The binder covers a patch of loops and strands on its target, a secreted bacterial protein. The patch includes a hydrophobic area (L40, L45 and F109), a polar loop (S110 to T113), the neighbors M62 and A63, and the acidic residues E65, D84 and D120.

Target sequence: MKHTALIALTLGLLAPLAAHAAQDLPTLYQAFEEAGNSTLSMEELNQTVTFTAVALGVSSNMAGEPLIEAGDDQGNVLARLTSDDEQQAAKLGALEEGAVFTASCTLQFSSGTDYLSFGDCTIK

The starting binder is a helical miniprotein of 87 residues: DDEDEEVDSTFNATLRHFLNNRHDPEAAALAAVLRRIARRARRRGRRRGRYRFLQFLVNMSPEDRRRFLPPPARRLLHRYQRRHQQQ

The predicted pose of the binder on its target:
């Protein structure tokens, strides 16, 4: 690609830390897929991650607690979010379908799922 | 109660099993996951810790269950699934 004309900006200092700080859920999900749909080898496992996502609906986990499905703006579910804190669980459950939101969550272990699992979520 | 004690005993056995196999990096990572569940259980309560352990088992692929889980954990998961999910 030789579109050097755009390159004013260009010449190109990449925004180094901002690029690394750009956490959106689809980017995290791509890393999960590249790891073979397993979080075992991901450095984010058991770490708090801050990301943006689209709320896609509410379901329940096997304990009957609210579980929020989150994904991209095309309606693809990429993750399931929970919180043990009642206030945060209520905030998660109150998100309208289609709402864009930012959360900080702990990435949990999963393998063989087609979604990421996040716990201890807090809504920003 | 007796079910809670079985879950706790199985958790400890599973963690011990992963630690005994920690030469495998994936078993070591699984041990770290269980240690984090245990630490949070001390802070957030043992009941939530038990649910997180059961969630860990449910969220493990069938292939990983065969590869990593000791028999008590596989039996616990089968019984839990029959009881709370359609068998």
């Amino acid at each position: 690609m030789k579109h050097t004309a755009l390159i004013a900006l260009t010449l190109g200092l990449l925004a180094p830390l901002a690029a690394h700080a750009a956490q959106d859920l689809p980017t995290l999900y791509q890393a999960f897929e590249e790891a073979g749909n397993s979080t075992l080898s991901m450095e984010e496992l058991n770490q708090t991650v801050t990301f943006t996502a689209v709320a896609l609906g509410v379901s329940s986990n096997m304990a009957g607690e609210p579980l929020i499905e989150a994904g991209d703006d095309q309606g693809n579910v990429l993750a399931r979010l929970t919180s043990d804190d009642e206030q945060q669980a209520a905030k998660l459950g109150a998100l309208e379908e289609g709402a864009v939101f930012t959360a900080s969550c702990t990435l949990q272990f999963s393998s063989g799922t087609d979604y990421l699992s996040f716990g201890d979520c807090t809504i920003k | 109660d007796d079910e809670d004690e079985e879950v706790d005993s199985t958790f400890n056995a599973t963690l011990r099993h992963f630690l005994n196999n920690r030469h495998d990096p994936e078993a070591a990572a699984l041990a770290a996951v269980l240690r984090r569940i245990a630490r949070r259980a001390r802070r957030r309560g043992r009941r939530r810790g038990r649910y997180r352990f059961l969630q860990f088992l449910v969220n493990m692929s069938p292939e990983d269950r065969r590869r990593f889980l000791p028999p008590p954990a596989r039996r616990l998961l089968h019984r839990y699934q029959r009881r709370h999910q359609q068998q």

All structures and effects on binding described here come from computed models of the complex, not from measurements. Each mutant is made from the best design so far and compared with it, and a change is carried forward only if it improves the prediction.

## Mutant 1: N20R

After the N20R mutation, does predicted binding to the target go down?

Result: No, it stays about level. Position 20, in the binder's first helix, makes no steady contact with the target as either asparagine or arginine. The added positive charge apparently finds no partner, and N20 stays.

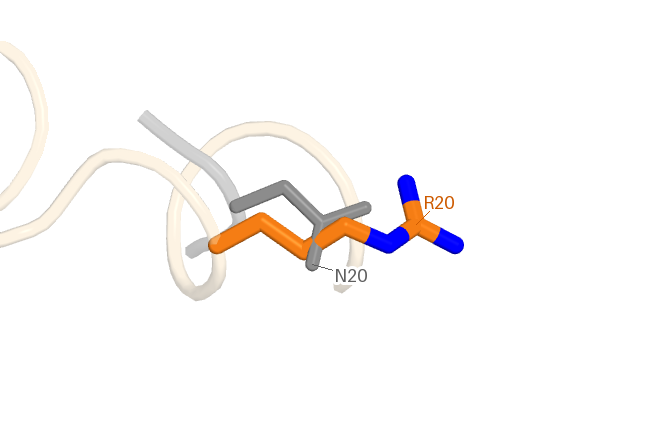
N20R, with no target residue near enough to draw; close-ups show the old side chain in gray, the new one in orange and target residues in blue. Only one of the repeated predictions is pictured each time, with dashes for its possible hydrogen bonds; the description keeps to bonds found in a majority of the models.

## Mutant 2: S61Y

What happens to predicted affinity when S61Y is introduced into the binder?

Result: It falls sharply. S61, in the loop after the binder's helix 3, nestles against target S111 and hydrogen-bonds to it through the backbone. With tyrosine, the model cannot place the binder reliably. A large ring probably does not fit where the two backbones come so close.

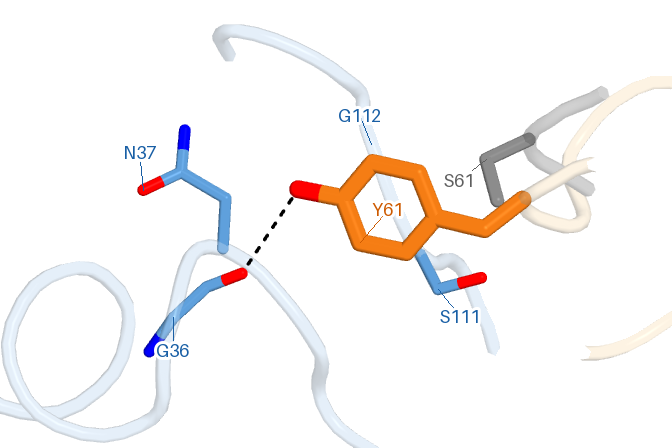
S61Y with target G36, N37, S111 and G112.

## Mutant 3: N59H

Is the N59H variant predicted to bind more tightly than the best design so far?

Result: No, predicted binding is essentially unchanged. N59, in binder helix 3, rests against target S110 and shares a backbone-to-backbone hydrogen bond with S111. Histidine preserves both interactions and adds none, so N59 stays.

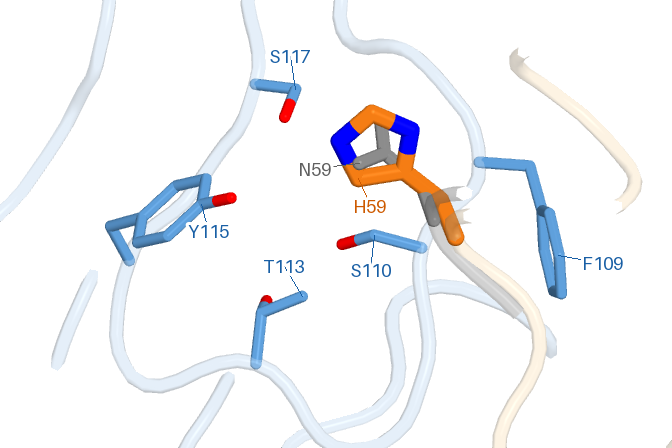
N59H with target F109, S110, T113, Y115 and S117.

## Mutant 4: F56Y

What does F56Y do to the predicted strength of the complex?

Result: It weakens it greatly. F56, in binder helix 3, packs against target F109, and the tyrosine mutant has no dependable binding pose. Tyrosine adds only a hydroxyl group, which suggests that this hydrophobic contact has little room for an extra atom, or no partner for a polar one.

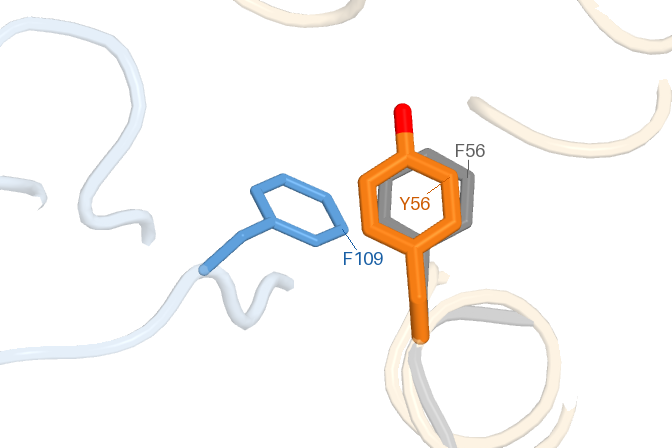
F56Y, overlaid on the earlier design's pose, with target F109.

## Mutant 5: R52N

Does R52N lower the modelled binding to the target?

Result: Yes, it goes down. R52, in binder helix 3, forms a salt bridge with target D84, whereas asparagine keeps no steady contact. The neighboring binder residue Y51 also loses its packing against target A63. Asparagine is probably too short to reach the target's acidic side chains from here.

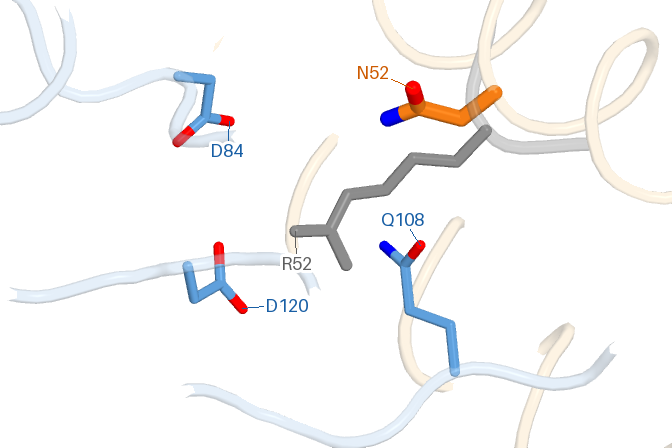
R52N with target D84, Q108 and D120.

## Mutant 6: Q55R

How does predicted affinity respond when Q55R is introduced?

Result: It falls steeply. Q55, in binder helix 3, has no steady target contact, yet arginine leaves the binder without a reliable pose. The contacts do not explain this. One possibility is that a longer, charged side chain crowds the interface residues around it.

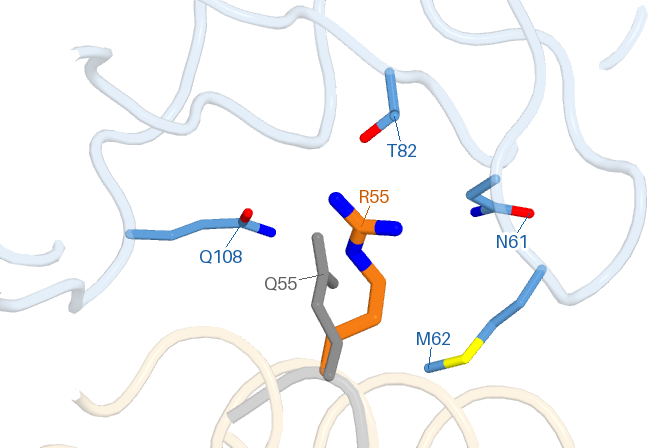
Q55R with target N61, M62, T82 and Q108.

## Mutant 7: V33T

Compared with the best design so far, is the V33T variant expected to bind more tightly?

Result: No, predicted binding is weaker. V33, in binder helix 2, packs against target L45 and F109. Threonine has the same branched shape with a hydroxyl replacing one methyl, and it trades that packing for a hydrogen bond to target N46. The trade does not pay in this mutant, though the contacts alone do not show why.

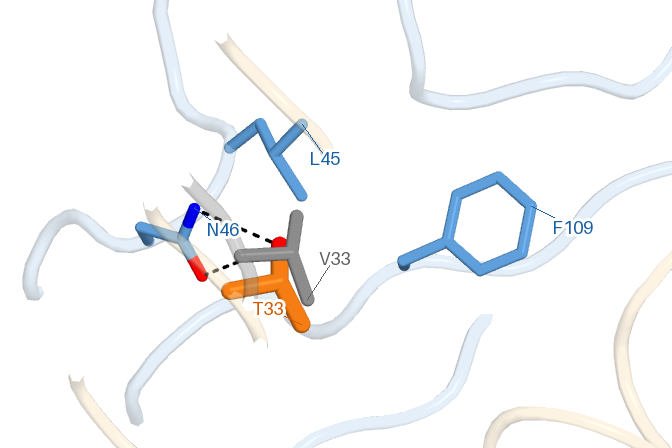
V33T with target L45, N46 and F109.

## Mutant 8: F56W/D64G

What does F56W/D64G do to the modelled strength of the complex?

Result: It weakens it severely. In the binder, F56 lies against target F109, and D64 of helix 4 hydrogen-bonds to target S111. The double mutant has no trustworthy pose. Tryptophan may be too bulky, while glycine removes the hydrogen-bonding side chain and tends to destabilize helices. Either change, or both, could be responsible.

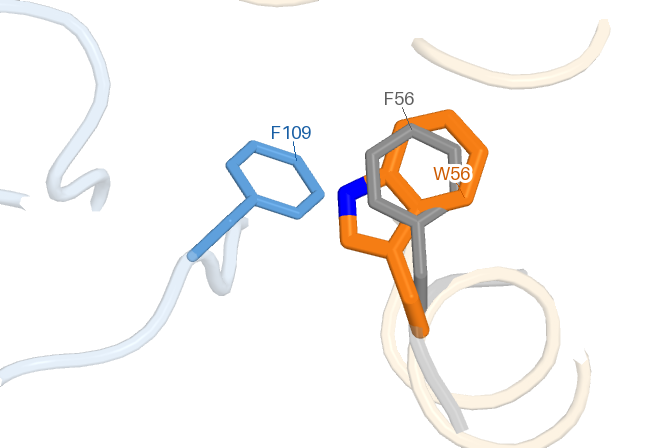
F56W, overlaid on the earlier design's pose, with target F109.

## Mutant 9: N59Q

After the N59Q mutation, does predicted binding go down?

Result: No, it goes up instead. Glutamine at binder position 59 keeps the packing against target S110 and the backbone hydrogen bond with S111, and adds a hydrogen bond to target S117. Its extra methylene probably lets the amide reach a partner that asparagine and histidine both miss. N59Q is carried forward into the best design so far.

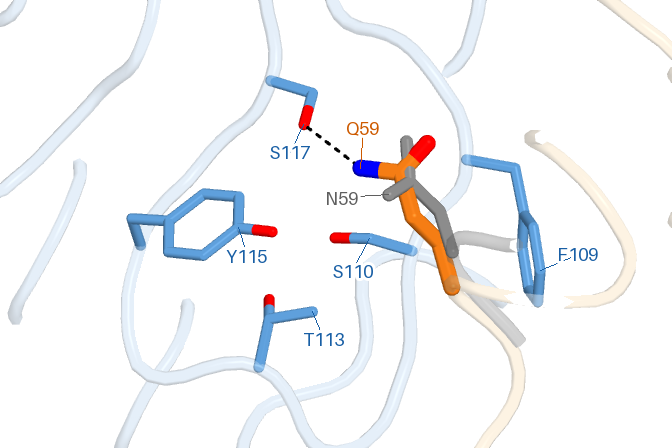
N59Q with target F109, S110, T113, Y115 and S117.

## Mutant 10: R48M

What happens to computed affinity when R48M is introduced?

Result: It falls sharply. In the best design so far, R48 of binder helix 3 forms salt bridges with both E65 and D84 of the target. Methionine only grazes E65. It is long and flexible like arginine but uncharged, so the positive charge is probably what this acidic area needs from position 48.

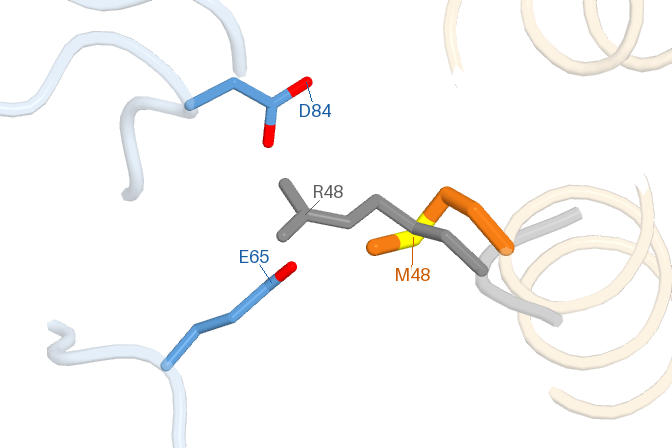
R48M with target E65 and D84.

## Mutant 11: L30K

Is the L30K variant predicted to bind more tightly than the best design so far?

Result: No, predicted binding is far weaker. L30, in binder helix 2, packs against target L40 and F109, and with lysine the model finds no convincing pose. Burying a charge against these nonpolar side chains, with no acid to pair with it, is likely to be costly.

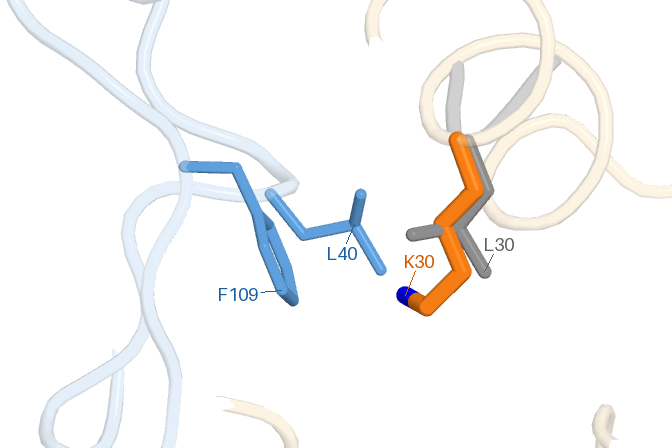
L30K, overlaid on the earlier design's pose, with target L40 and F109.

## Mutant 12: Y51K/S61Q

What does Y51K/S61Q do to the predicted strength of the complex?

Result: It weakens it greatly. Binder Y51, in helix 3, covers target M62 and A63, while binder S61 sits tightly against target S111. The mutant cannot be placed with confidence. Lysine replaces an aromatic packing surface with a charged chain, and glutamine may crowd position 61 as tyrosine seemed to. Their separate effects are unknown.

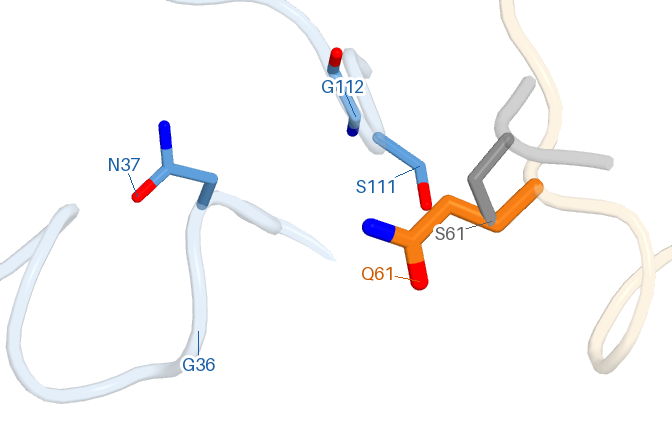
S61Q with target G36, N37, S111 and G112.

## Mutant 13: V33I/R36V

With V33I/R36V in place, does modelled binding go down?

Result: Yes, it does. Both changes are in binder helix 2. Isoleucine keeps valine's packing against target L45 and F109. R36 lies against target N46 and forms a salt bridge with D120, whereas V36 only brushes N46. The lost contacts, the added bulk at 33 or the limited helix preference of branched valine could each contribute, and this pair cannot tell them apart.

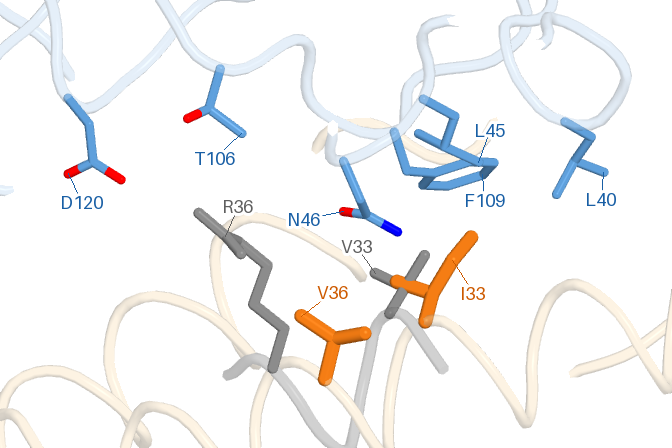
V33I/R36V with target L40, L45, N46, T106, F109 and D120.

## Mutant 14: R48H

What happens to predicted affinity when R48H is introduced?

Result: It falls. Histidine at binder position 48 loses the salt bridges to target E65 and D84, keeping only a faint contact with D84. It is shorter than arginine and mostly neutral at physiological pH. Together with R48M, this suggests that the position needs a long, positively charged side chain.

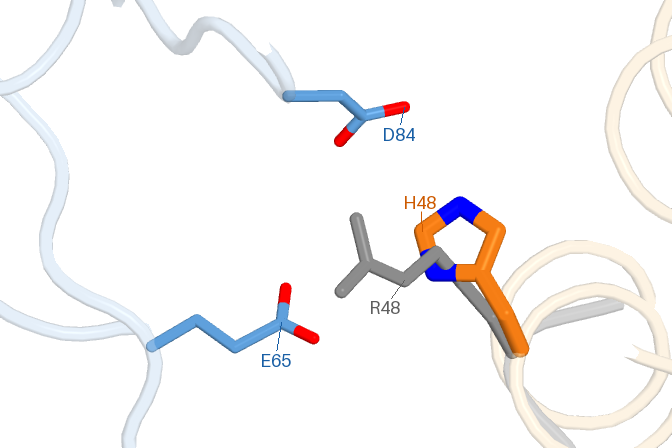
R48H with target E65 and D84.

## Mutant 15: V33S/R36A

Is the V33S/R36A variant expected to bind more tightly than the best design so far?

Result: Yes, it is predicted to bind more tightly. Binder S33 gives up packing against target L45 and F109 for a hydrogen bond to N46. Binder A36 loses arginine's contacts with target N46 and D120, and elsewhere binder Y51 gains packing against target N61.

The contacts do not readily explain the gain, since V33T made the same hydrogen bond and fared worse. Two small side chains may let helix 2 settle more comfortably against the target, but neither change can be credited alone. Both join N59Q in the best design so far.

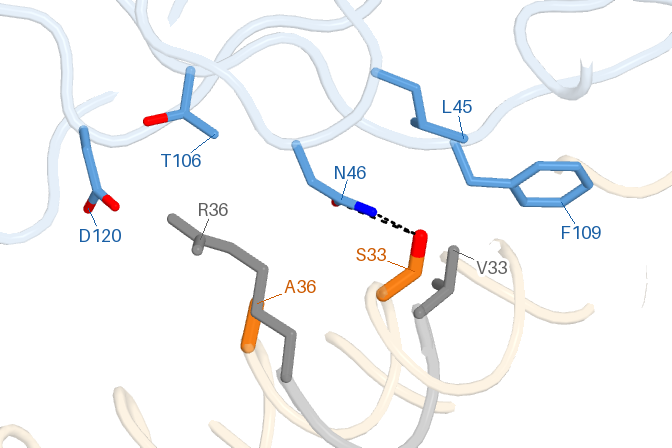
V33S/R36A with target L45, N46, T106, F109 and D120.

## Mutant 16: F56Y

In this updated design, what does F56Y do to the predicted strength of the complex?

Result: It again weakens it greatly. This time the binder has a pose, and its Y56 packs against target F109 just as F56 does. No lost contact accounts for the drop, so the likeliest cause is the hydroxyl itself, poorly accommodated in hydrophobic surroundings.

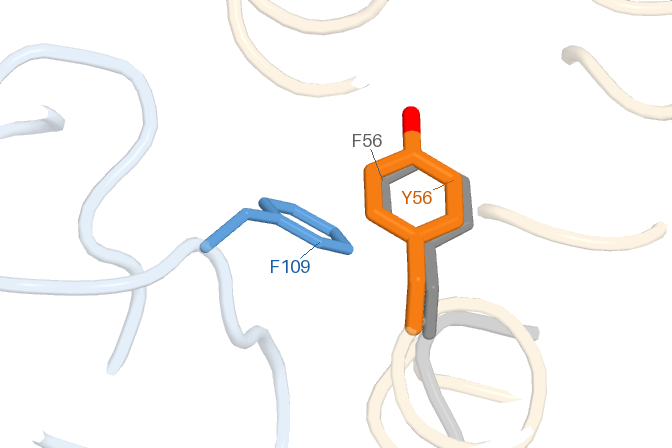
F56Y with target F109.

## Mutant 17: R52Y

After the R52Y mutation, does predicted binding go down?

Result: No, it goes up instead. In the best design so far, binder R52 forms a salt bridge with target E65. Tyrosine both hydrogen-bonds to E65 and packs against it. Unlike asparagine it reaches the target, which suggests that reach and fit matter more here than charge.

Other contacts shift and may contribute. The backbone of binder A29 gains a hydrogen bond to target N46, and binder R43 gains a salt bridge with D84. Binder R40 loses its salt bridge with target D120 and packs against D84, while binder Y51 loses its contact with target N61. R52Y is carried forward.

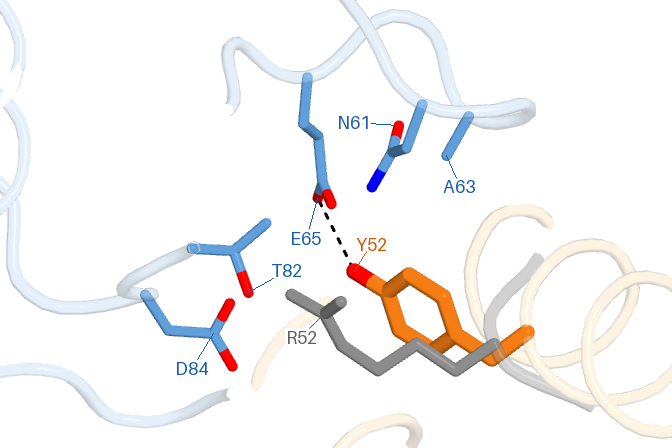
R52Y with target N61, A63, E65, T82 and D84.

## Mutant 18: R35A

What happens to computed affinity when R35A is introduced?

Result: It holds about steady. Position 35 lies in binder helix 2, but neither arginine nor alanine makes a steady target contact there. This charge appears to contribute little to the interface, and R35 stays.

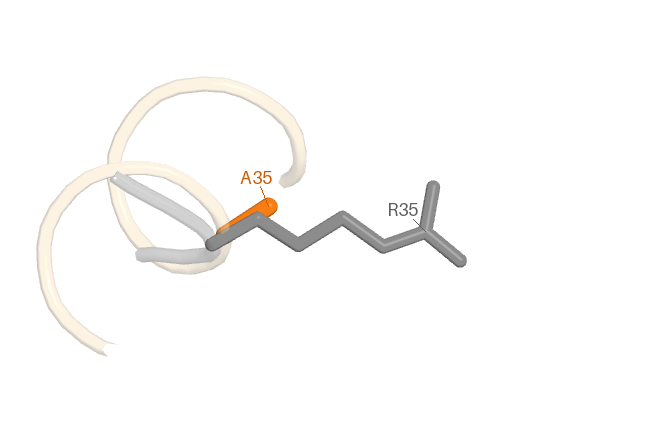
R35A, with no target residue near enough to draw.

## The final design

The best design overall is mutant 17, which carries V33S/R36A/R52Y/N59Q. It is predicted to bind far better than the starting design, and its interface is modelled with confidence.

Final sequence: DDEDEEVDSTFNATLRHFLNNRHDPEAAALAASLRAIARRARRRGRRRGRYYFLQFLVQMSPEDRRRFLPPPARRLLHRYQRRHQQQ

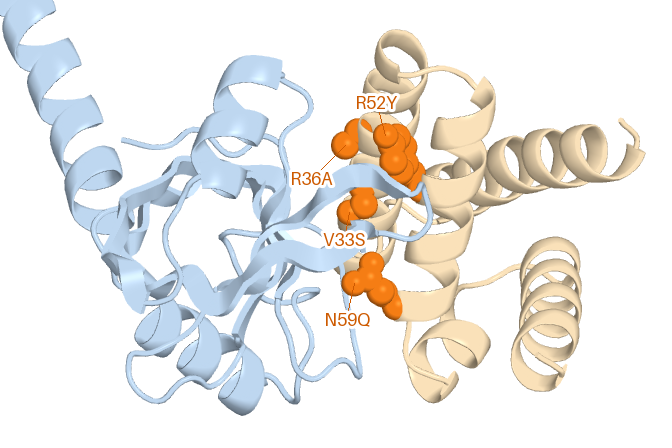
The whole final complex, with the target in pale blue, the binder in pale orange and the side chains that differ from the start as orange spheres.

## What this target wants from a binder

At target L40 and F109, the predictions favor nonpolar side chains: leucine at binder position 30 and phenylalanine at 56, supported by M60 and F68. Avoid lysine at 30 and even the added hydroxyl of tyrosine at 56.

Along the target's S110 to T113 loop, they favor close backbone pairing, with a small serine at binder position 61 and a glutamine at 59 that reaches target S117. Binder D64 adds a hydrogen bond to S111, though it was never changed alone. Avoid bulk at 61.

At the acidic residues, they favor arginine at binder position 48 and tyrosine at 52, both facing target E65. Binder R40, R43 and R44 supply further salt bridges across target E65, D84 and D120. Avoid a neutral residue at 48 or a short one at 52.

Near target N46, the models prefer serine at binder position 33 and alanine at 36, a preference shown only for the pair. Binder Y51 and Q55 cover target M62 in the final design, and arginine at 55 is strongly disfavored. Binder positions 20 and 35 make no steady contact, and the changes tried there leave predicted binding about the same.